Interviewer: The target is an H-NS histone family protein from Bradyrhizobium sp. LHD-71: MNRQDLTRLSTDELWKIHEVVAEILASRILIEKQALDSKLSLLQQKGFSHNESSAPKSAGKREKRKYAKVLQKYRNPQDHSQTWSGRGKQPHWVAKLLKSGLKLDDLIIPQYRKMMKKAA

The starting antibody Fv, numbered sequentially along each chain, is: VH: QVQLVQSGGGLVQPGGSLRVSCAASGFALLLYNMDWVRQAPGKGFEWVGRSRVIRLMVTTEYAASVRGRFTISRHTSEDLLYLELNTVKTEDTAVYFCARPPKEALYPSDDEGIFEIWGQGTMVTVSS VL: DIQMTQSPSSVSASVGDRVIITCRASQGIYDALAWYQQKPGRAPRLLIYDADKLQSGVPSRFSGRGSGTEFTLTINSLQPEDFATYYCQQNFDTTVTFGGGTKVEIK

In silico complex, binder last:
């Protein structure tokens, strides 16, 4: 999108784009703030305590689920082969898109969104 | 007045290439998802692909029958949507339509794949 | 892909008749179904979306019903301008698919 694209838009269309840009910016700033807060917290923790022990722990035995027909909830809009159920560790592609200003809700697979919309 | 005006198309030999164009007027193309749909002579419709807008990011997707051979692109400052047909087959003979949904693609919406505005259609004939 | 099956493939009717067209999906699609009208040499016209919602500017004699896998388009009191081919189309999947069409002809 360039300046020529913007100058030919109506006031109402420009307002809509402005709202999207503002949401993207707010999301990026919040993510950057959270990252900085985490780094600051780590520095304060090291200043208070030099105990960085990682004591070995016995892994608890956990009942494993043999069958998991896991419905995929999220999909990379730039590469549809990348999907995520929303459970477990967040994939790197999700984190990258969120950092770019997209929201998790933007990544919901359209079929899944239509299923969630149905109440009756 | 909202409309889609198509141009291009025509006769092409198998293995050849051509481009179909779709010009938007009365709305800003950069704010909408756009689809290509084709209709073989005397037959029903087949979806070809979509140029999707998600928070101003543009992505494309294609039907399996054309993936790797067709390309959808935009020239948004001129409100133009293109379909480039490469490595064409006789099965690609059809009238090609561009189509637009009711709502702007500013936010995720479940009206994707509903076609409110259609171009007039462009005939593409693949014949040896 | 989700298969859409229309019936009948054609119907002969007179002005004033009630016409019912049926569309079946090969899997549940909730209410993600649209109906289109197409006249020869022209682009389709959206009639119904979300199974039962009338598009702006479409006459109220058109109505849609259904959910899941079974859907109907009803034309109450057929008019001369309604002789056309009608298509259903699912938009549950990102790959949309269409029914085979139902040609409504003058008797």
């Amino acid at each position: 999108m360039n300046r020529q694209d913007l100058t030919r838009l109506s006031t109402d269309e420009l307002w809509k784009i402005h709202e999207v840009v503002a949401e993207i910016l707010a999301s990026r700033i919040l993510i950057e703030k959270q990252a900085l807060d985490s780094k600051l917290s780590l520095l304060q923790q090291k200043g208070f305590s030099h105990n960085e022990s990682s004591a070995p722990k016995s892994a608890g035995k956990r009942e494993k689920r043999k069958y998991a027909k896991v419905l995929q909830k999220y999909r990379n809009p730039q590469d549809h082969s990348q999907t995520w159920s929303g459970r477990g560790k967040q994939p790197h592609w999700v984190a990258k898109l969120l950092k770019s200003g997209l929201k998790l809700d933007d990544l919901i697979i359209p079929q899944y969104r239509k299923m969630m919309k149905k109440a009756a | 007045q909202v409309q889609l005006v198509q141009s291009g198309g025509g006769l092409v030999q198998p293995g050849g290439s051509l481009r179909v164009s779709c010009a938007a007027s009365g709305f800003a193309l950069l704010l909408y998802n756009m689809d290509w749909v084709r209709q073989a002579p005397g037959k029903g419709f087949e979806w070809v692909g979509r140029s999707r807008v998600i928070r101003l990011m543009v992505t494309t997707e294609y039907a399996a029958s054309v993936r790797g051979r067709f390309t959808i692109s935009r020239h948004t400052s001129e409100d133009l949507l293109y379909l480039e047909l490469n490595t064409v087959k006789t099965e690609d003979t059809a009238v090609y339509f561009c189509a637009r949904p009711p709502k702007e693609a500013l936010y995720p919406s479940d009206d994707e794949g509903i076609f409110e505005i259609w171009g007039q259609g462009t005939m593409v004939t693949v014949s040896s | 892909d989700i298969q859409m099956t229309q019936s009948p493939s054609s119907v002969s009717a007179s002005v004033g008749d009630r016409v019912i067209i049926t569309c079946r999906a090969s899997q549940g699609i909730y209410d993600a179904l649209a109906w289109y009208q197409q006249k020869p040499g022209r682009a389709p016209r959206l009639l119904i979306y979300d199974a039962d919602k009338l598009q702006s500017g479409v006459p109220s004699r058109f109505s849609g019903r259904g959910s899941g896998t079974e859907f109907t388009l009803t034309i109450n009191s057929l008019q001369p301008e309604d002789f056309a081919t009608y298509y259903c189309q699912q938009n549950f999947d990102t790959t949309v698919t269409f029914g085979g069409g139902t040609k409504v002809e003058i008797k």

Designer: Every structure and binding outcome here is a computed prediction, not a measurement.

Interviewer: Does the heavy-chain M57F/L106S candidate hold onto the target as well as the starting design?

Designer: No, it is predicted to hold less well. M57 in CDR-H2 packs against target P77, Q78 and L102, and L106 in CDR-H3 against target K16 and V20. The candidate has no reliable pose, so either the rigid ring or the small polar serine could be responsible.

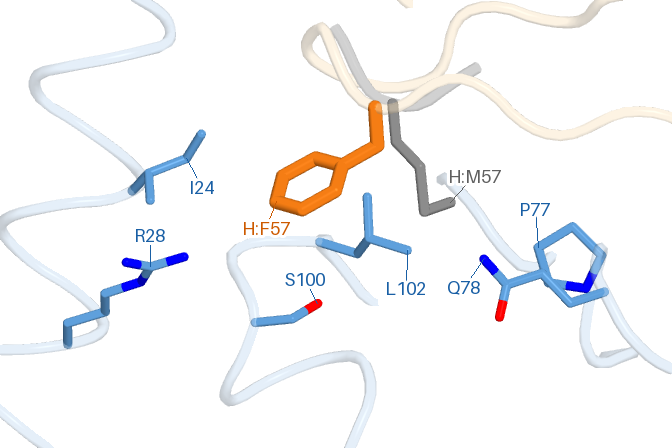
Heavy-chain M57F near target P77, Q78 and L102, with the old side chain gray, the new one orange and target residues blue. Each close-up shows one of several predicted models, with close polar atoms joined by dashes; the discussion ignores those that don't recur across predictions.

Interviewer: How do you rate heavy-chain I54W/E112V?

Designer: Very harmful to binding, most likely. I54 in CDR-H2 rests against target P77 and D106, while E112 in CDR-H3 only grazes target P110 and K114. Tryptophan may be too bulky, but no dependable pose emerges and the changes cannot be separated.

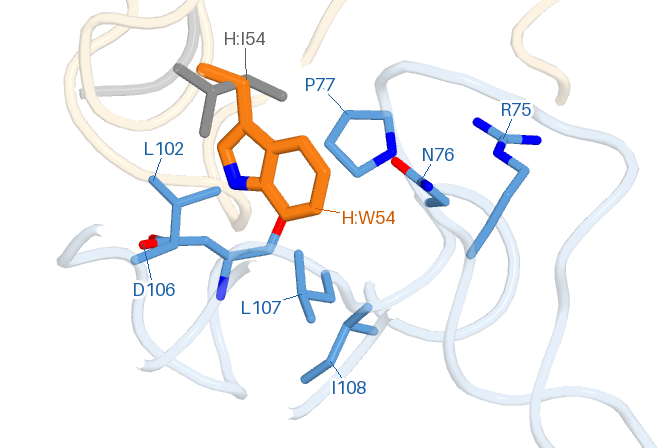
Heavy-chain I54W, overlaid on the earlier pose, near target P77 and D106.

Interviewer: Does light-chain Y30R give better affinity?

Designer: No, predicted affinity is far poorer. This CDR-L1 tyrosine lies against target M115 and K118. The variant's placement is uncertain, but a positive charge plausibly suits this lysine-rich helix badly.

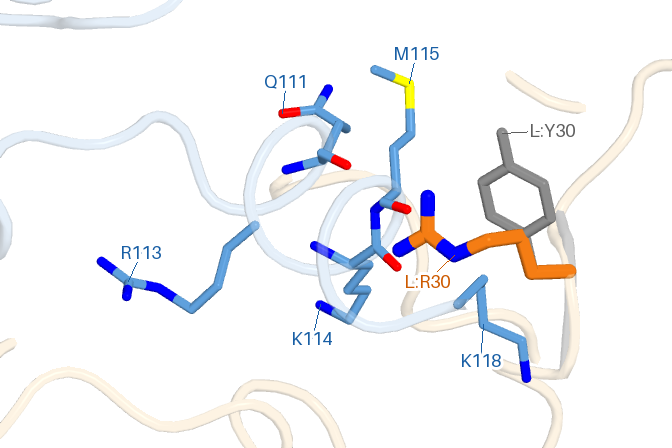
Light-chain Y30R, overlaid on the earlier pose, near target K114, M115 and K118.

Interviewer: Does heavy-chain I54L/R55K hold on as well?

Designer: Yes, and even better in the prediction, so it becomes the current lead. L54 keeps isoleucine's contacts. Like arginine, K55 forms salt bridges with target E23 and D106, but it adds packing on target V20 and I24 and no longer sits close to the positive target K103. That may relieve repulsion, though neither change is tested alone.

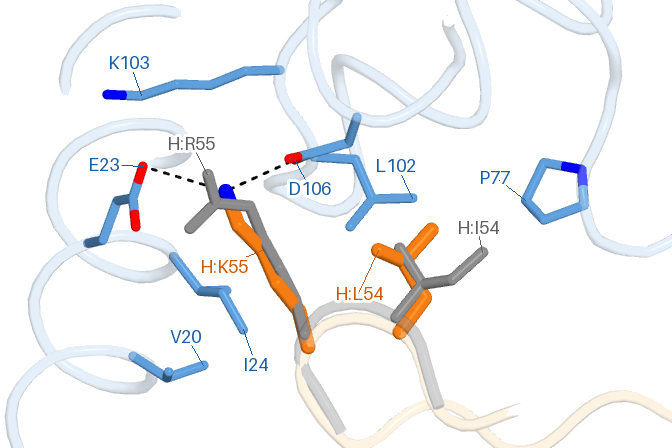
Heavy-chain I54L/R55K near target V20, E23, P77, K103 and D106.

Interviewer: How would you rate heavy-chain L30R with light-chain F92Y?

Designer: Most likely a large loss of binding. Heavy-chain L30 in CDR-H1 packs on target M1 and D5, and light-chain F92 in CDR-L3 on target Q111 and M115. Both changes add polarity beside a methionine, which could matter, but there is no trustworthy pose to check.

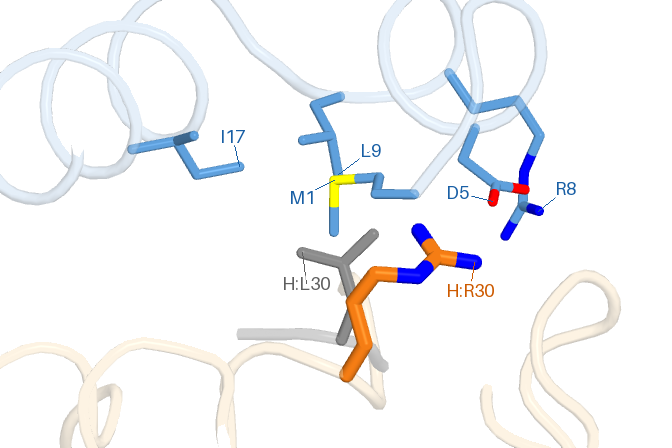
Heavy-chain L30R near target M1, D5 and R8.

Interviewer: Does heavy-chain R52K improve on the current lead's affinity?

Designer: No, predicted affinity is about equal. Either side chain places a positive CDR-H2 charge near target R75, so any repulsion presumably remains.

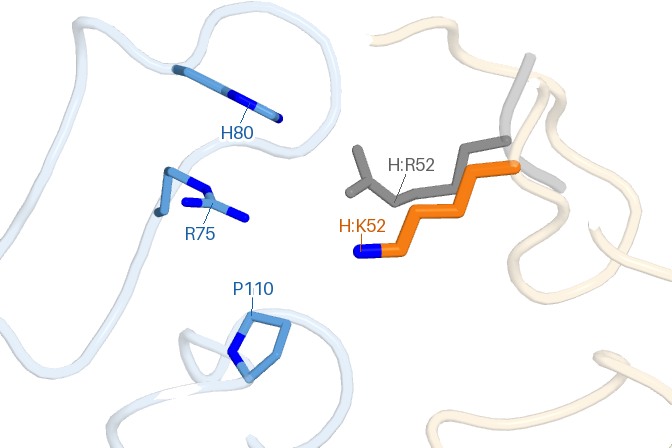
Heavy-chain R52K near target R75, H80 and P110.

Interviewer: Does heavy-chain R52S/Y107I keep its hold?

Designer: Yes, just as well in the model, and the lead stays. Serine removes the charge near target R75, which gains a hydrogen bond from light-chain T94. In CDR-H3, isoleucine loses tyrosine's packing on target V20 and hydrogen bond to target E23. The effects may cancel, or both may be small.

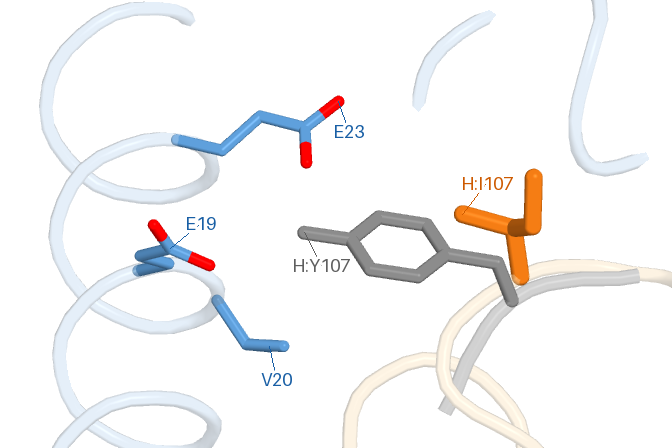
Heavy-chain Y107I near target E19, V20 and E23.

Interviewer: How do you rate heavy-chain Y107F alone?

Designer: Neutral for binding, most likely. The ring packs on target V20 and E23 without the hydrogen bond, suggesting that the hydroxyl contributes little.

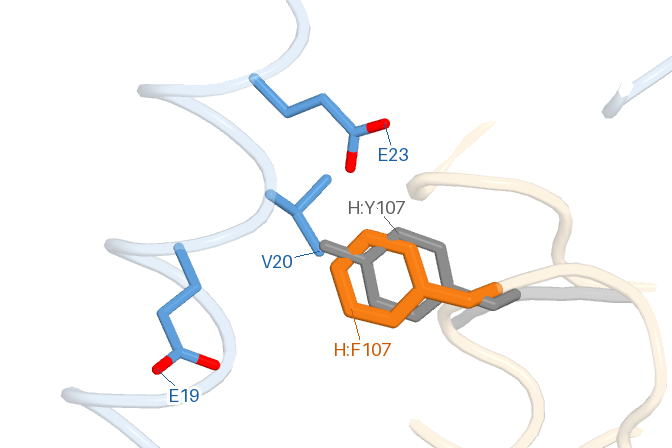
Heavy-chain Y107F near target E19, V20 and E23.

Interviewer: Does heavy-chain Y107W with light-chain T94D give better affinity?

Designer: Yes, predicted affinity is better, and this becomes the current lead. Tryptophan packs on target E23, giving up tyrosine's hydrogen bond and target V20 contact. In CDR-L3, aspartate trades threonine's packing on target P110 for a salt bridge with target R75. That charge pairing is an appealing explanation, but tryptophan may contribute too.

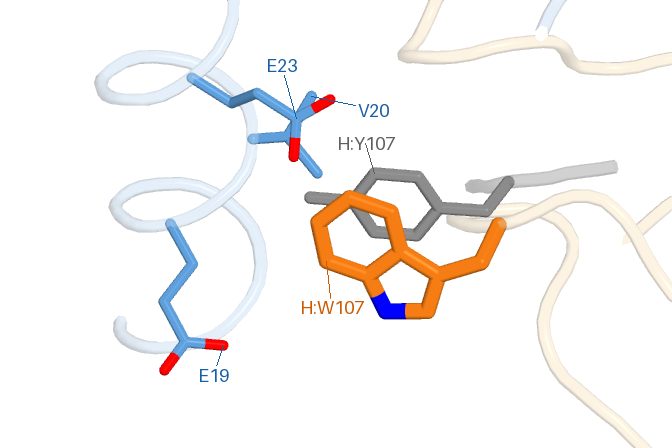
Heavy-chain Y107W near target E19, V20 and E23.

Interviewer: Does heavy-chain A28Y/L54N hold on as well as that?

Designer: No, its predicted hold is far weaker. A28 in CDR-H1 makes a backbone hydrogen bond to target E13, and L54 packs on target P77 and D106. Tyrosine might crowd the former site, or asparagine weaken the latter; the pose is too uncertain to say.

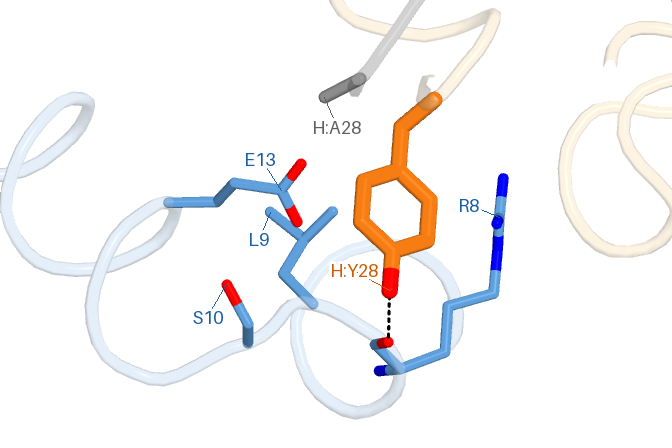
Heavy-chain A28Y near target R8, L9 and E13.

Interviewer: How do you rate light-chain Y30R on the current lead?

Designer: Very harmful to predicted binding again. Arginine touches target M115 and hydrogen-bonds to the backbone of target K114, but loses the packing on target K118. The salt bridge to target K117 also passes from heavy-chain D110 to light-chain D31. The new hydrogen bond apparently cannot make up for replacing a ring with a positive charge.

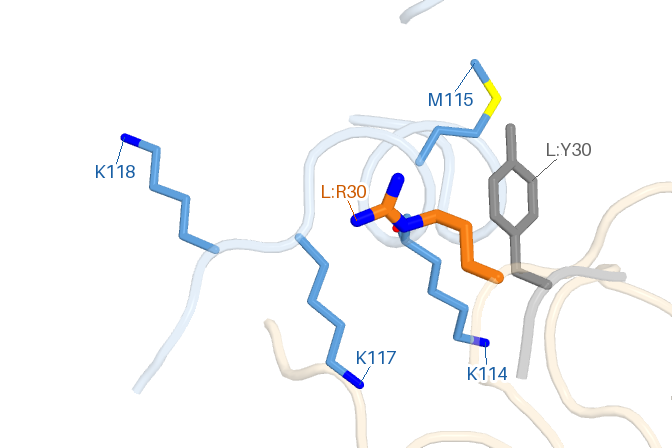
Light-chain Y30R near target K114, M115, K117 and K118.

Interviewer: Does heavy-chain W107L with light-chain F92Y improve affinity?

Designer: No, predicted affinity is poorer. Leucine loses tryptophan's contact with target E23, while tyrosine keeps target Q111 and K114 but loses M115. Heavy-chain L56 also leaves target I17. Reduced packing may explain it, without singling out either change.

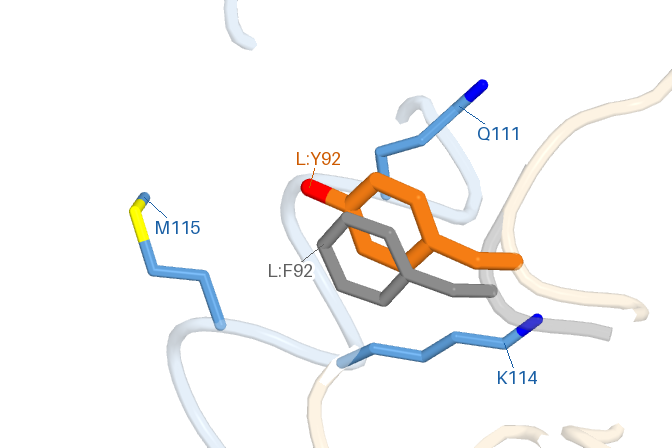
Light-chain F92Y near target Q111, K114 and M115.

Interviewer: Does heavy-chain L56I/E104R hold on as well as the lead?

Designer: No, far less well in the model. In CDR-H3, the charge reversal loses E104's salt bridge with target K16. In CDR-H2, residue 56 moves from target M1, I17 and V20 to E23, I24, S27 and S100, and heavy-chain L30 and T76 lose target D5. The binder seems to shift, and either change could cause that.

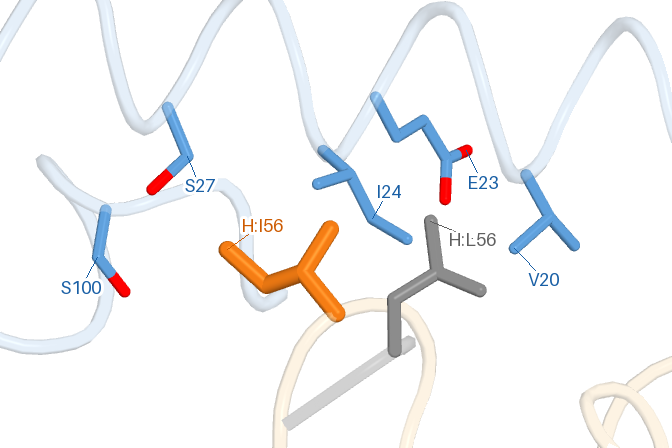
Heavy-chain L56I near target E23, I24, S27 and S100, with the old binder overlaid on the new pose.

Interviewer: How would you rate heavy-chain L31K?

Designer: Strongly harmful to binding, most likely. This CDR-H1 leucine packs on target E13 and I17. Lysine could in principle pair with the glutamate, but no convincing pose appears. I infer that hydrophobic cover for target I17 matters more.

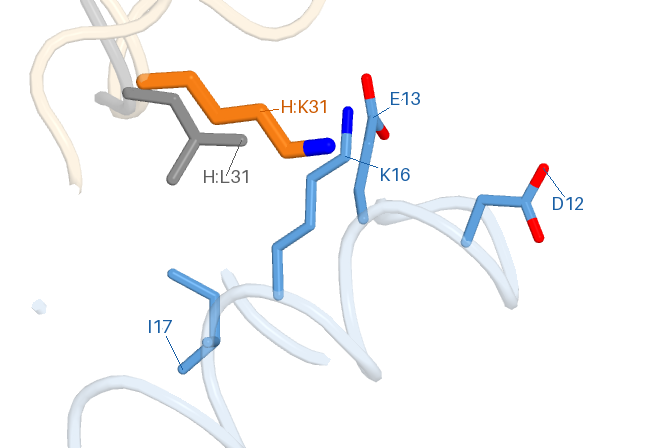
Heavy-chain L31K, overlaid on the earlier pose, near target E13, K16 and I17.

Interviewer: Does light-chain Y30N/F92Y give better affinity?

Designer: No, computed affinity is far poorer. Asparagine keeps target K118 and hydrogen-bonds to the backbone of target K114, but loses M115. Y92 keeps target K114 and M115 but loses Q111, and heavy-chain L56 again leaves target I17. Since uncharged asparagine also features in a large loss, the missing ring at light-chain 30 may matter, though F92Y clouds that reading.

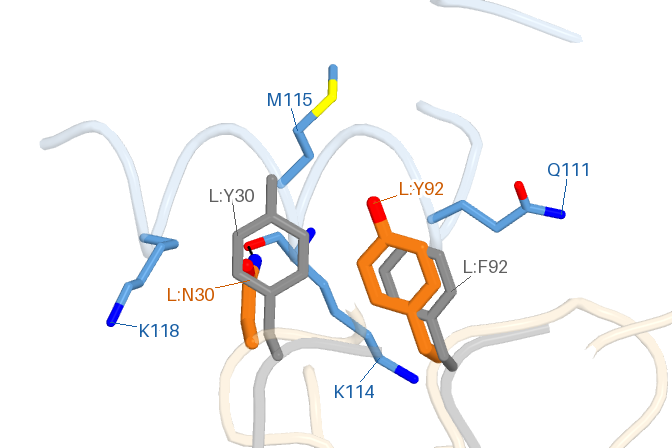
Light-chain Y30N/F92Y near target Q111, K114, M115 and K118.

Interviewer: Does heavy-chain A105G hold on as well?

Designer: Yes, and it is predicted to hold even better, becoming the current lead. The contacts do not explain this. Neither residue touches the target consistently, and heavy-chain L54 and L106 lose their packing on target P77 and K16, respectively. Glycine may let CDR-H3 adopt a more comfortable backbone shape.

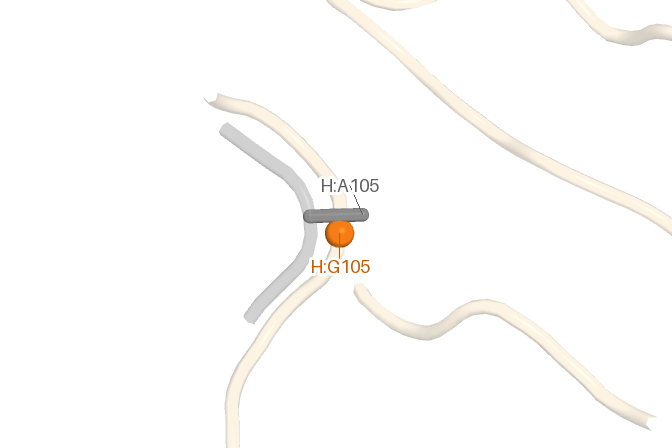
Heavy-chain A105G, with no target residue close enough to draw.

Interviewer: How do you rate heavy-chain A28G/L106N?

Designer: Harmful to binding, most likely. Where alanine now only brushes target L9 and E13, glycine makes a backbone hydrogen bond to E13. Asparagine still touches target V20, but is a more polar partner for it than leucine. Despite some added packing elsewhere, heavy-chain L30, L56 and T76 lose contacts with target D5, I17 and R8, respectively. Either change could be responsible.

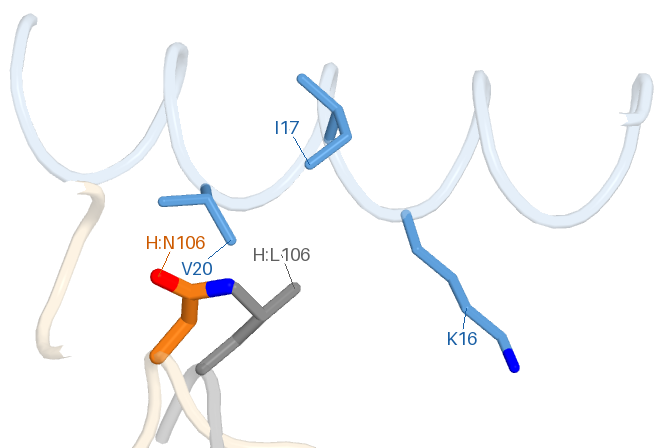
Heavy-chain L106N near target K16, I17 and V20.

Interviewer: Which design comes out best overall?

Designer: The one carrying heavy-chain I54L/R55K/A105G/Y107W and light-chain T94D. It is predicted to bind far better than the start, with a confidently modelled interface.

Its sequence is: VH: QVQLVQSGGGLVQPGGSLRVSCAASGFALLLYNMDWVRQAPGKGFEWVGRSRVLKLMVTTEYAASVRGRFTISRHTSEDLLYLELNTVKTEDTAVYFCARPPKEGLWPSDDEGIFEIWGQGTMVTVSS VL: DIQMTQSPSSVSASVGDRVIITCRASQGIYDALAWYQQKPGRAPRLLIYDADKLQSGVPSRFSGRGSGTEFTLTINSLQPEDFATYYCQQNFDDTVTFGGGTKVEIK

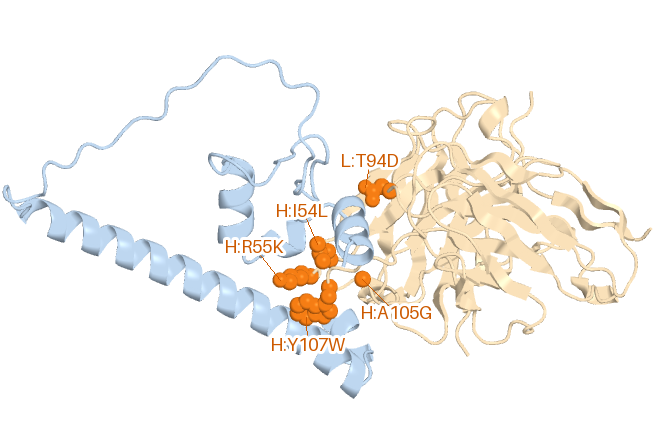
The final complex, with the target pale blue, the binder pale orange and side chains that differ from the start as orange spheres.

Interviewer: What does this target want from a binder?

Designer: The predictions favor hydrophobic cover for target M1, I17 and V20, supplied by heavy-chain L30, L31, L56 and L106. Around target M115 they favor the aromatic light-chain Y30 and F92. Single changes support heavy-chain L31 and light-chain Y30; the others rest on paired changes.

The best design also matches charges: heavy-chain K55 with target E23 and D106, heavy-chain E104 and D110 with target K16 and K117, and light-chain D31 and D94 with target K118 and R75. Heavy-chain framework residues T76, S77 and D79 add untested polar contacts around target D5 and R8.

Glycine is favored at heavy-chain 105, and leucine or isoleucine fits at 54. Heavy-chain 52 and 107 appear more tolerant, although the best design lays W107 across target E19, V20 and E23.

The predictions argue against lysine at heavy-chain 31 and arginine at light-chain 30. They also suggest caution with polar replacements for the contacting leucines and with light-chain F92Y, which appear in poorer candidates whenever tried.